# Meeting a Greasy Groove and Its Charged Rim: Helical Binder Edits on a TetR-like Domain

The surface covered by the binder has two characters. One part is greasy, built from alanine, leucine and phenylalanine side chains on the target's helices, with a proline-rich loop at one end. The other is a polar rim where arginines, acidic residues and a histidine stand close together. A good partner has to fill the first and answer the charges of the second.

The target is a tetracyclin repressor-like C-terminal domain-containing protein from Streptosporangiales, and the chain used here may be one domain of it. Repressors of this family are typically DNA-binding proteins that switch genes off. No laboratory measurement enters this account: the structures and the binding outcomes are all computed.

Target sequence: MPAIAALRAFFTATMSQLTGNKAMVDLLAAGPPTNADLERCLSHLVRIGQEAVDRSRADRTLAPEVTAHDIAYQLLGLIRIAQLVPDGDPDAVGHQVDLALRGLAAR

The binder is a minibinder of 91 residues, and its first template is the starting design.

Starting binder sequence: SALERVLDRLEGRSPRRSFYVFFAQLIIFFYYFMMEIEEEEEEAEEIDEEVAEELEELLEEASEEEFAEEADKILDRVTEKLRRRRRRRRR

In silico complex, binder last:
Amino acid sequence: MPAIAALRAFFTATMSQLTGNKAMVDLLAAGPPTNADLERCLSHLVRIGQEAVDRSRADRTLAPEVTAHDIAYQLLGLIRIAQLVPDGDPDAVGHQVDLALRGLAAR
Amino acid sequence: SALERVLDRLEGRSPRRSFYVFFAQLIIFFYYFMMEIEEEEEEAEEIDEEVAEELEELLEEASEEEFAEEADKILDRVTEKLRRRRRRRRR
């Protein structure tokens, strides 16, 4: 599976789970309880981003300037967007996922 | 999945613990997609069950701070385990 396709599947599955669980969206909207928790969670997301970047070295489906942190930040941004979307509309959230992936994808 | 049931049992009563359970699920999802879905599905379910069992034990014994510290270690071990299995399958 190309790196961009794996990220699309991952972002889509993550956001689908969040929009289907109002309590989880509300929980994440409050943010991580402490700065240490935020740093731990960001560290795990950066590792995920690095795996995608490493795969893209071979398949070149990500834009060459994309970093592991960029991927982590895009996911965190999508999570915050999900809390703002009325009723967790899955089409609106899905459109935002598409926009993020277009930004990460190779031209 | 077992992690989804743990998350459901918490029902938002412990935001900090719920956050770590959610991230455990995300890590397993990520490696499942990166490792080609159908070849790894049974193994991913086994890992999900193992992690859920460990986290449930922490729910009964650990303070919130201890839970966060130990859950973070569990997430590191799961990540490394999944990375090793991915490497072994490549030839």
């Amino acid at each position: 599976m190309p790196a961009i396709a794996a990220l699309r599947a991952f972002f889509t599955a993550t956001m689908s789970q969040l929009t289907g669980n109002k309590a989880m969206v509300d929980l994440l909207a409050a943010g991580p309880p402490t700065n240490a928790d935020l740093e731990r969670c960001l560290s795990h997301l950066v590792r995920i981003g690095q795996e995608a970047v490493d795969r893209s070295r071979a398949d070149r489906t990500l834009a060459p300037e994309v970093t592991a942190h960029d991927i982590a930040y895009q996911l965190l941004g999508l999570i915050r967007i999900a809390q703002l979307v009325p009723d967790g509309d899955p089409d609106a959230v899905g459109h935002q996922v598409d926009l993020a992936l277009r930004g990460l994808a190779a031209r | 999945s077992a992690l989804e049931r743990v998350l459901d049992r918490l029902e938002g009563r412990s935001p900090r613990r719920s956050f770590y359970v959610f991230f455990a699920q995300l890590i397993i999802f990520f490696y499942y997609f990166m490792m080609e879905i159908e070849e790894e599905e049974e193994e991913a379910e086994e890992i999900d069950e193992e992690v859920a069992e460990e986290l449930e034990e922490l729910l009964e014994e650990a303070s919130e701070e201890e839970f966060a510290e130990e859950a973070d270690k569990i997430l590191d071990r799961v990540t490394e385990k999944l990375r090793r299995r991915r490497r072994r399958r490549r030839r």

Binder helix 2 provides most of the interface. Its Phe22, Leu26, Phe30 and Phe33 cover target residues such as Leu18, Leu28, Phe10, Ala9 and Ala13. Near the target's proline loop, binder Arg16 forms a salt bridge with target Asp37, and binder Tyr20 hydrogen-bonds to target Asp37 and Arg40. Binder helix 4 runs along the polar rim, where Asp72 meets target His44, Asp76 pairs with target Arg47, and Arg83 and Arg86 pair with target Glu51. Each candidate below is compared with the template of the moment, which changes only when a candidate is predicted to bind better.

## Ala68Gln

The edit Ala68Gln is on binder helix 4, beside the target's Asp37 and Arg40. With Ala68Gln, the predicted affinity of the binder for the target falls. Alanine makes only slight contact with these two residues. Glutamine hydrogen-bonds to Asp37 and lies against Arg40, yet binder Tyr20 loses its own hydrogen bond to Arg40. The new polar contact may simply not repay the one it displaces. The template is unchanged.

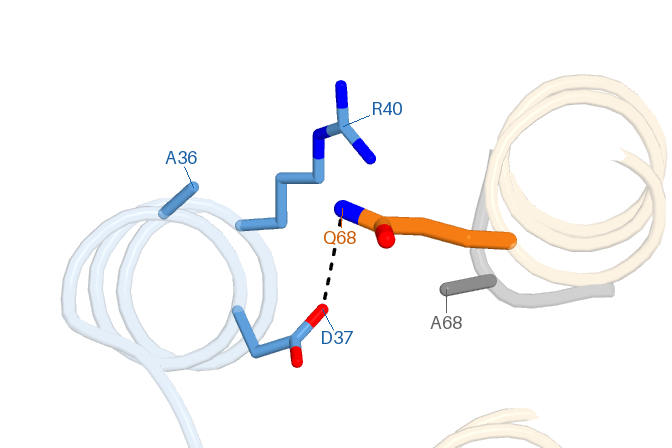
Ala68Gln beside target residues Ala36, Asp37 and Arg40, with the old side chain in gray, the new one in orange and the target's residues in blue. These views use one predicted model apiece and draw its polar contacts as dashes; only those that persist from model to model count as bonds in the text.

## Arg16Trp

The edit Arg16Trp falls on binder helix 2, next to the proline loop. Carrying Arg16Trp, the binder forms an interaction with the target that is predicted to be weaker than that of the template. Arginine contacts Pro33 and Asp37 and forms a salt bridge with Asp37, although it also lies near the like-charged Arg40. Tryptophan keeps Pro33 and adds Leu27 and Pro32, but loses Asp37, and Tyr20 again loses its hydrogen bond to Arg40. The likely reason is charge: tryptophan has none to offer Asp37. The template keeps its arginine.

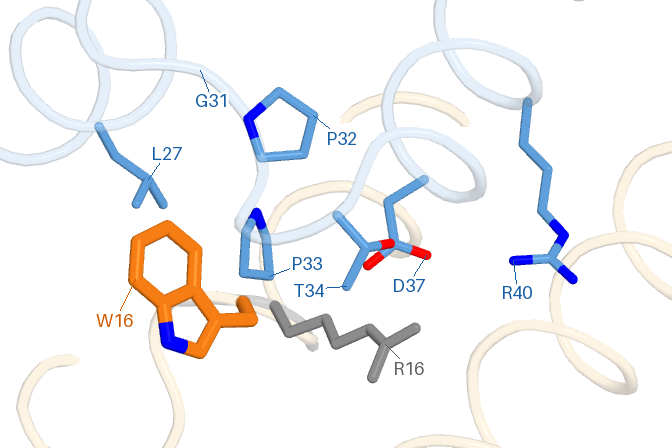
Arg16Trp near target residues Leu27, Gly31, Pro32, Pro33, Thr34, Asp37 and Arg40.

## Leu7Phe/Phe29Thr

This candidate combines Leu7Phe on binder helix 1 with Phe29Thr on helix 2. The likely effect of Leu7Phe/Phe29Thr is that binding gets stronger, according to the model. Leu7 packs against target Met24, and the larger Phe7 reaches Leu27 as well. Phe29 has only a light contact with target Gln17, whereas Thr29 packs against Phe10. Both changes add greasy contact, which plausibly helps, but the two are not tested apart and the credit stays shared. This candidate becomes the template.

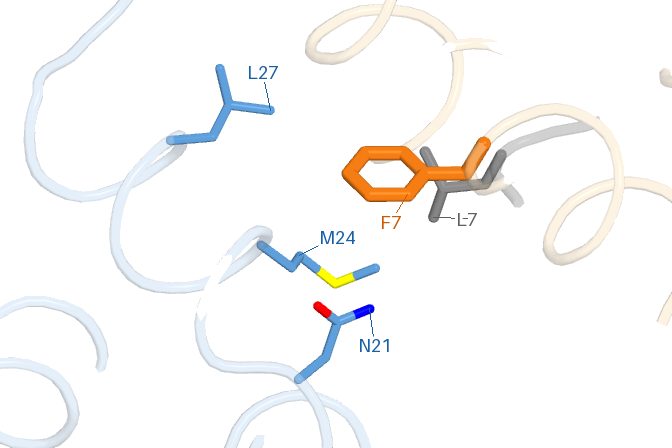
Leu7Phe against target residues Asn21, Met24 and Leu27.

## Arg16Tyr/Met34Ala

Here Arg16Tyr, beside the proline loop, is joined by Met34Ala, farther along binder helix 2. In silico, the affinity of the Arg16Tyr/Met34Ala variant declines sharply relative to the template. Tyr16 still packs on Pro33 and Asp37 and hydrogen-bonds to Asp37, but the salt bridge is gone. Met34 packs on target Ala6, Ala52 and Arg55, and its backbone hydrogen-bonds to Arg55; Ala34 keeps only a slight contact with Arg55. Elsewhere, Tyr20 loses its packing on Asp37 and its hydrogen bond to Arg40, and Gln25 loses its hydrogen bond to Gln17. Lost charge and lost bulk may both contribute, in unknown shares. The template stands.

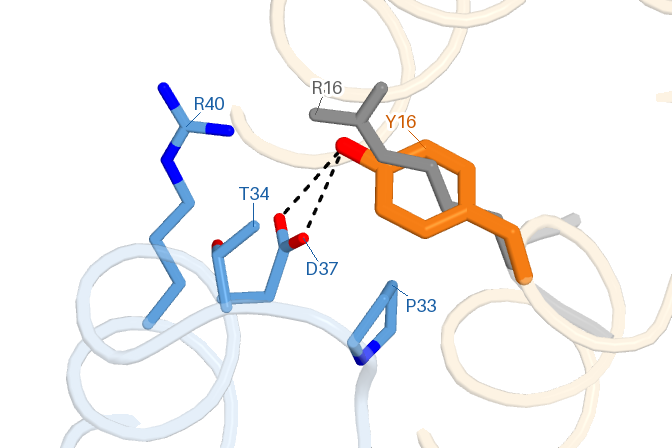
Arg16Tyr near target residues Pro33, Thr34, Asp37 and Arg40.

## Asp72Tyr

The edit Asp72Tyr sits on binder helix 4, facing target Arg40 and His44. Annotation for Asp72Tyr: predicted to be affinity-reducing. Aspartate packs on Arg40 and hydrogen-bonds to His44. Tyrosine keeps the contact with Arg40 but not the hydrogen bond. Around it, Tyr20 no longer packs on Arg40 and Leu75 no longer packs on His44, while Phe23 gains a contact with His44. A probable cause is the loss of a small acidic group from a place lined by basic and polar side chains. Asp72 remains in the template.

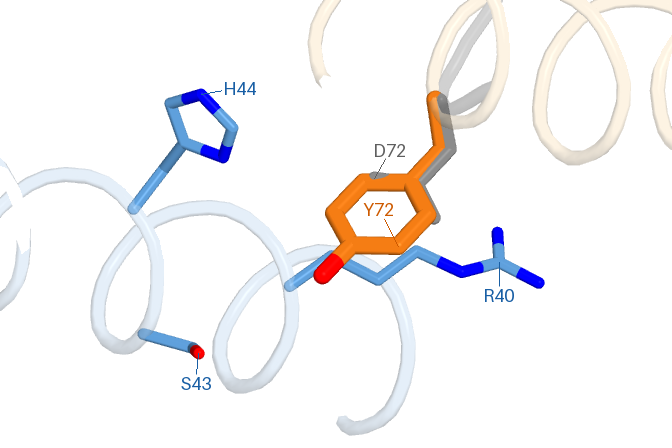
Asp72Tyr facing target residues Arg40, Ser43 and His44.

## Leu75Ala/Arg83Leu

Two edits on binder helix 4 come together, Leu75Ala and Arg83Leu. With Leu75Ala/Arg83Leu, the modelled affinity falls. Leu75 packs on target His44, which Ala75 only grazes. Arg83 forms a salt bridge with target Glu51, while Leu83 has just slight contact with Arg47 and Glu51. An uncharged leucine cannot pair with Glu51, and alanine is smaller than leucine, so either edit could be costly; the pair does not say which is. The template is kept.

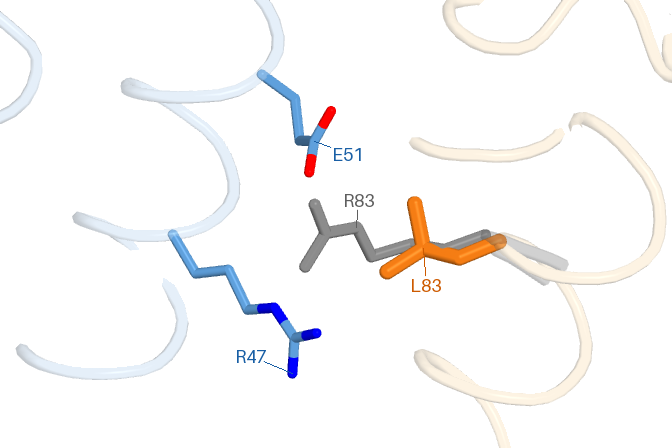
Arg83Leu near target residues Arg47 and Glu51.

## Leu26Phe/Arg83Lys

This candidate carries Leu26Phe, in the greasy middle of binder helix 2, and Arg83Lys on helix 4. Carrying Leu26Phe/Arg83Lys, the binder forms an interaction with the target that is computed to be weaker than that of the template. Leu26 packs on target Phe10, Thr14 and Leu75; Phe26 holds all three and adds Leu45 and Ile48. Lys83 preserves the salt bridge with Glu51. Binder Ile27 gains Ile48, and Met34 loses Ala52. On paper the contacts mostly grow, so they do not explain the decline. The template does not change.

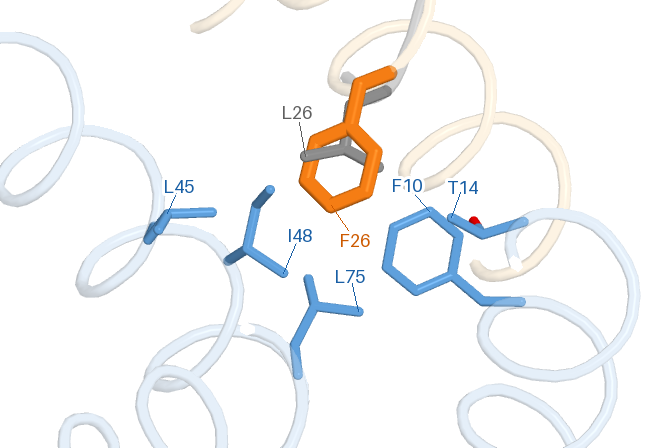
Leu26Phe among target residues Phe10, Thr14, Leu45, Ile48 and Leu75.

## Arg16Leu/Phe19Ala

Both edits, Arg16Leu and Phe19Ala, lie on binder helix 2 near the proline loop. The likely effect of Arg16Leu/Phe19Ala is that binding gets weaker, by prediction. Leu16 still packs on Pro33 and Asp37 but cannot form the salt bridge. Phe19 covers target Leu27, Leu28, Gly31 and Pro32, whereas Ala19 retains only slight contact with Leu28 and Cys41. Tyr20 also loses its hydrogen bonds to Asp37 and Arg40. A missing charge and a missing aromatic ring both fit the result, and the test cannot divide it between them. Both original residues stay in the template.

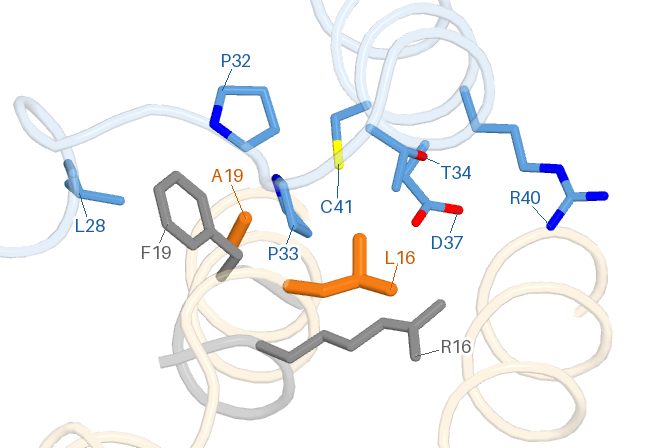
Arg16Leu and Phe19Ala near target residues Leu28, Pro32, Pro33, Thr34, Asp37, Arg40 and Cys41.

## Phe23His/Arg83Thr

Phe23His on binder helix 2 is paired with Arg83Thr on helix 4. In silico, the Phe23His/Arg83Thr variant's affinity declines relative to the template. His23 still packs on target Cys41, as Phe23 does. Thr83 loses the salt bridge with Glu51 and makes only light contact with Arg47 and Glu51. There are gains elsewhere: Asp76 hydrogen-bonds to His44, and Glu80 forms a salt bridge with Arg47. Phe19, however, loses Leu28, and Gln25 loses its hydrogen bond to Gln17. Threonine's lack of charge may matter, but the effect of histidine is not isolated. The template carries on as before.

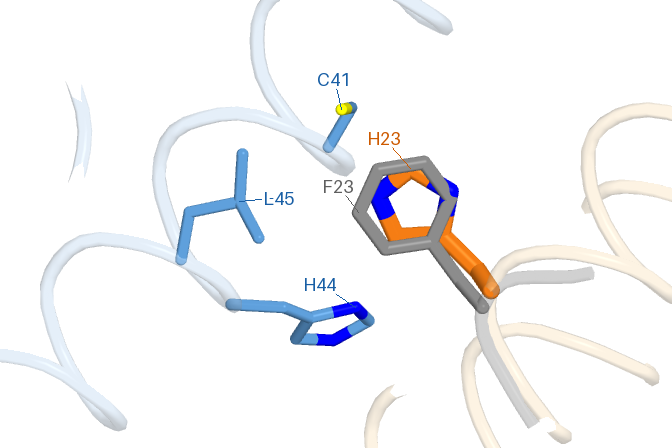
Phe23His near target residues Cys41, His44 and Leu45.

## Arg86Leu

The edit Arg86Leu lies near the end of binder helix 4, by target Glu51. Annotation for Arg86Leu: affinity-enhancing, as a prediction. Arg86 forms a salt bridge with Glu51. Leu86 gives that up and packs on the same residue, while the neighboring binder Arg87 now forms salt bridges with both Glu51 and Asp54. Binder Met34 also gains contact with Glu51. It seems that the charge pairing is not lost but passed to the next residue, leaving position 86 free to be greasy. The template now includes Leu86 alongside Phe7 and Thr29.

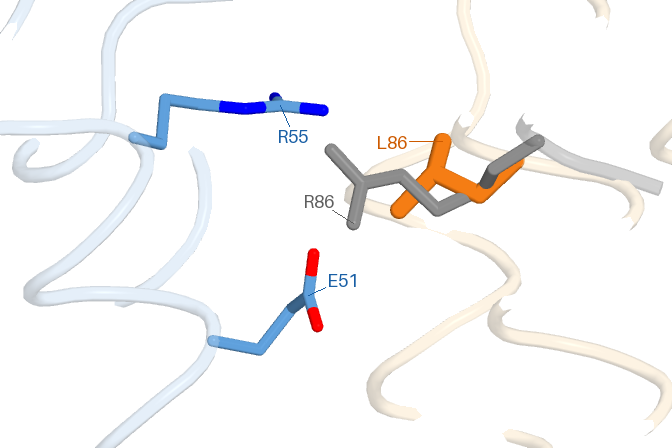
Arg86Leu near target residues Glu51 and Arg55.

## Glu36Pro

The edit Glu36Pro is in the binder loop after helix 2, near the target's first residue. With Glu36Pro, the predicted affinity stays about where it was. In this template Glu36 has only a slight contact with Met1, and Pro36 has no lasting one. Phe30 loses Ala52 and Thr79 loses Arg47, without visible penalty. A side chain that does so little probably leaves little to lose. The template retains glutamate.

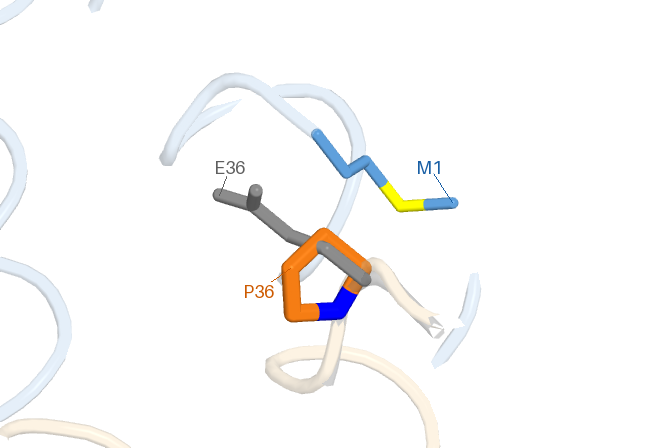
Glu36Pro near target residue Met1.

## Glu4Pro

The edit Glu4Pro is near the start of binder helix 1. Carrying Glu4Pro, the binder forms an interaction with the target that is predicted to match that of the template, or nearly so. Glu4 lightly touches target Gln17; Pro4 makes no steady contact. Binder Phe7 gives up Leu27 in this model. As the original contact is slight, its removal is plausibly of small consequence. Glu4 stays in the template.

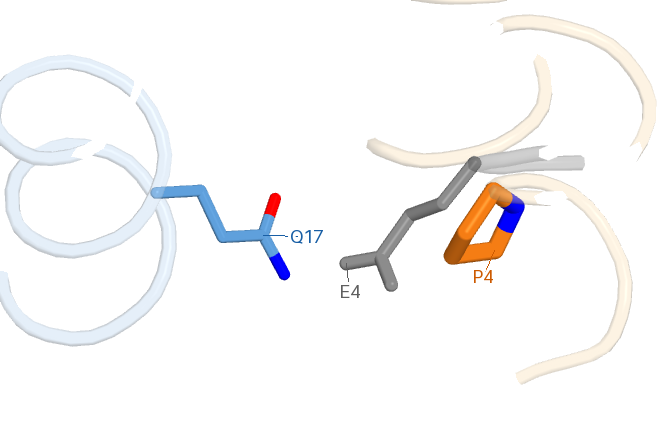
Glu4Pro near target residue Gln17.

## Glu36Arg/Leu75Ile

Glu36Arg in the binder loop is combined with Leu75Ile on helix 4. The likely effect of Glu36Arg/Leu75Ile is that binding gets much weaker, in the model's estimate. Arg36 packs on target Met1, more firmly than Glu36 does. Ile75 packs on His44 just as Leu75 does, and binder Ile27 gains Ile48. Nothing in these contacts accounts for so large a drop, nor do they show which edit is responsible. The template is left alone.

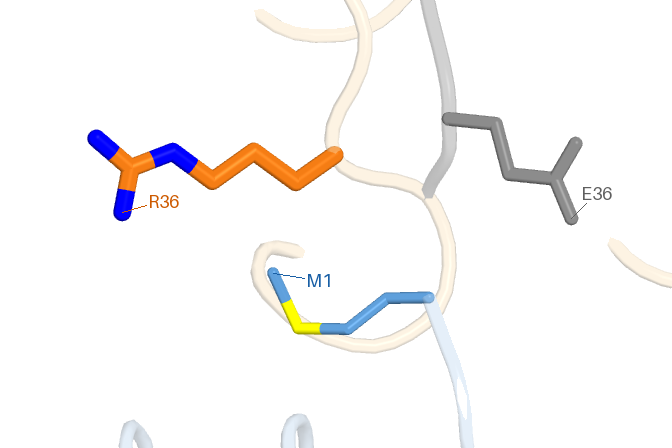
Glu36Arg near target residue Met1.

## Leu26Phe/Ala68Ile

Leu26Phe on binder helix 2 now comes with Ala68Ile on helix 4. In silico, the affinity of the Leu26Phe/Ala68Ile variant declines relative to the template. Phe26 keeps target Phe10, Thr14 and Leu75 and adds Ile79. Ile68, like Ala68, makes only slight contact with Asp37 and Arg40. The contacts again fail to explain the loss, which cannot be assigned to either edit. Leu26 and Ala68 remain in the template.

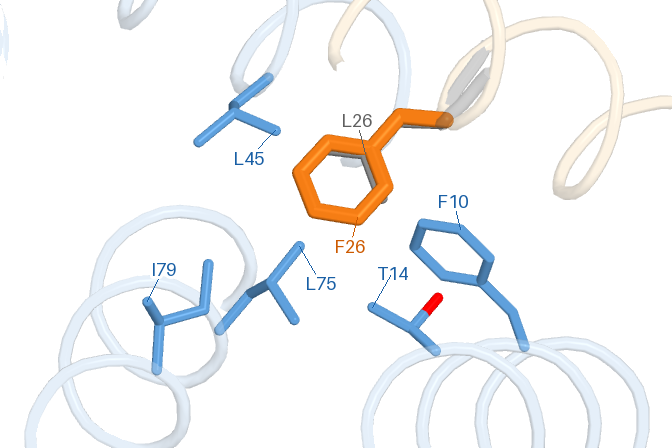
Leu26Phe among target residues Phe10, Thr14, Leu45, Leu75 and Ile79.

## Arg17Lys/Phe23Ile

Both edits, Arg17Lys and Phe23Ile, are on binder helix 2. Annotation for Arg17Lys/Phe23Ile: affinity-enhancing, by computation. Position 17 has no steady contact with the target as either arginine or lysine. Phe23 packs on target Cys41 and Leu45; Ile23 keeps Cys41 and exchanges Leu45 for His44. Nearby, Phe19 gains Asp37 and Tyr31 gains a hydrogen bond to Glu51, while Pro15 loses Leu27. The smaller greasy side chain may let its neighbors settle better, though the edits are not separated. This candidate becomes the template.

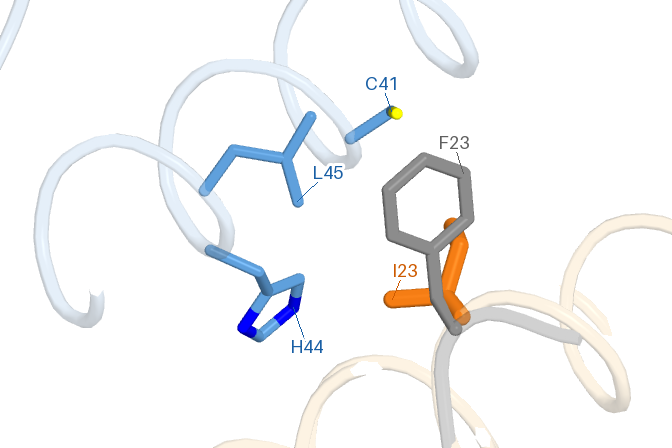
Phe23Ile near target residues Cys41, His44 and Leu45.

## Phe33Val/Arg83Phe

Phe33Val on binder helix 2 is joined by Arg83Phe on helix 4. With Phe33Val/Arg83Phe, the computed affinity falls. Phe33 packs on target Ala9, Phe10 and Ala13; Val33 loses Ala13 and gains Ala6. Phe83 packs on Arg47, Ile48 and Glu51, where Arg83 in this template only touches Glu51. Hydrogen bonds from Gln25 to Gln17 and from Tyr31 to Glu51 disappear, as does Phe30's contact with Ala52. Valine is smaller and may fill the alanine-lined surface less well, but the share of each edit is unknown. The template is not replaced.

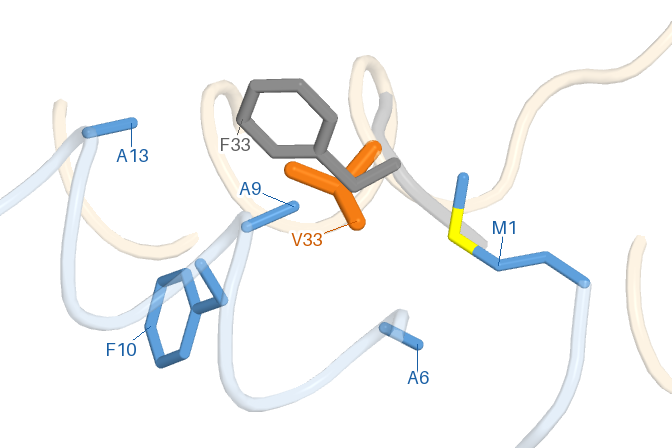
Phe33Val near target residues Met1, Ala6, Ala9, Phe10 and Ala13.

## The Best Design

The overall best is the Arg17Lys/Phe23Ile candidate, which also carries Leu7Phe, Phe29Thr and Arg86Leu. It is predicted to bind far better than the starting design, and its modelled interface is confident.

Best binder sequence: SALERVFDRLEGRSPRKSFYVFIAQLIITFYYFMMEIEEEEEEAEEIDEEVAEELEELLEEASEEEFAEEADKILDRVTEKLRRRLRRRRR

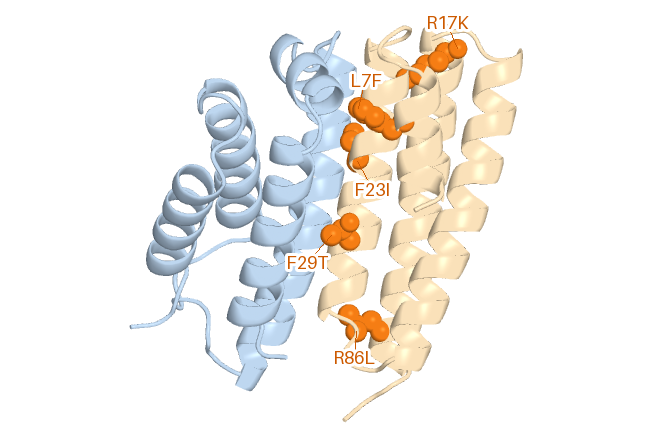
The whole final complex, with the target in pale blue, the binder in pale orange and the side chains that differ from the start as orange spheres.

## What This Target Wants from a Binder

The predictions favor a greasy helix 2 whose side chains are fitted rather than merely large. Leu26, Phe30 and Phe33 cover the region around target Phe10, and Phe22 covers Leu18, Met24 and Leu28. Phenylalanine at position 26 accompanies a decline with two different partners, which hints that leucine suits the site better. Isoleucine at 23, phenylalanine at 7 and threonine at 29 belong to favored combinations, so their individual worth is still open.

Beside the proline loop, position 16 wants a positive charge for target Asp37. Tryptophan alone is predicted to weaken binding, and tyrosine and leucine do no better in pairs. Tyr20, never edited, supports the same polar corner. Ala68 is best left small: glutamine alone is unfavorable, and isoleucine gives no encouragement in its pair.

Along the rim, Asp72 should stay acidic to meet Arg40 and His44, while Asp76 and Glu80 answer Arg47. Target Glu51 and Asp54 call for a positive partner, which Arg87 supplies once position 86 is leucine. Every replacement of Arg83 falls in a weaker pair, even the charge-preserving lysine, so keeping arginine is prudent rather than proven. Proline is tolerated at positions 4 and 36, but arginine at 36 appears only in a much weaker pair. Above all, the predictions advise against giving up the charge at 16 or the acid at 72, and against counting added contacts as a sure gain.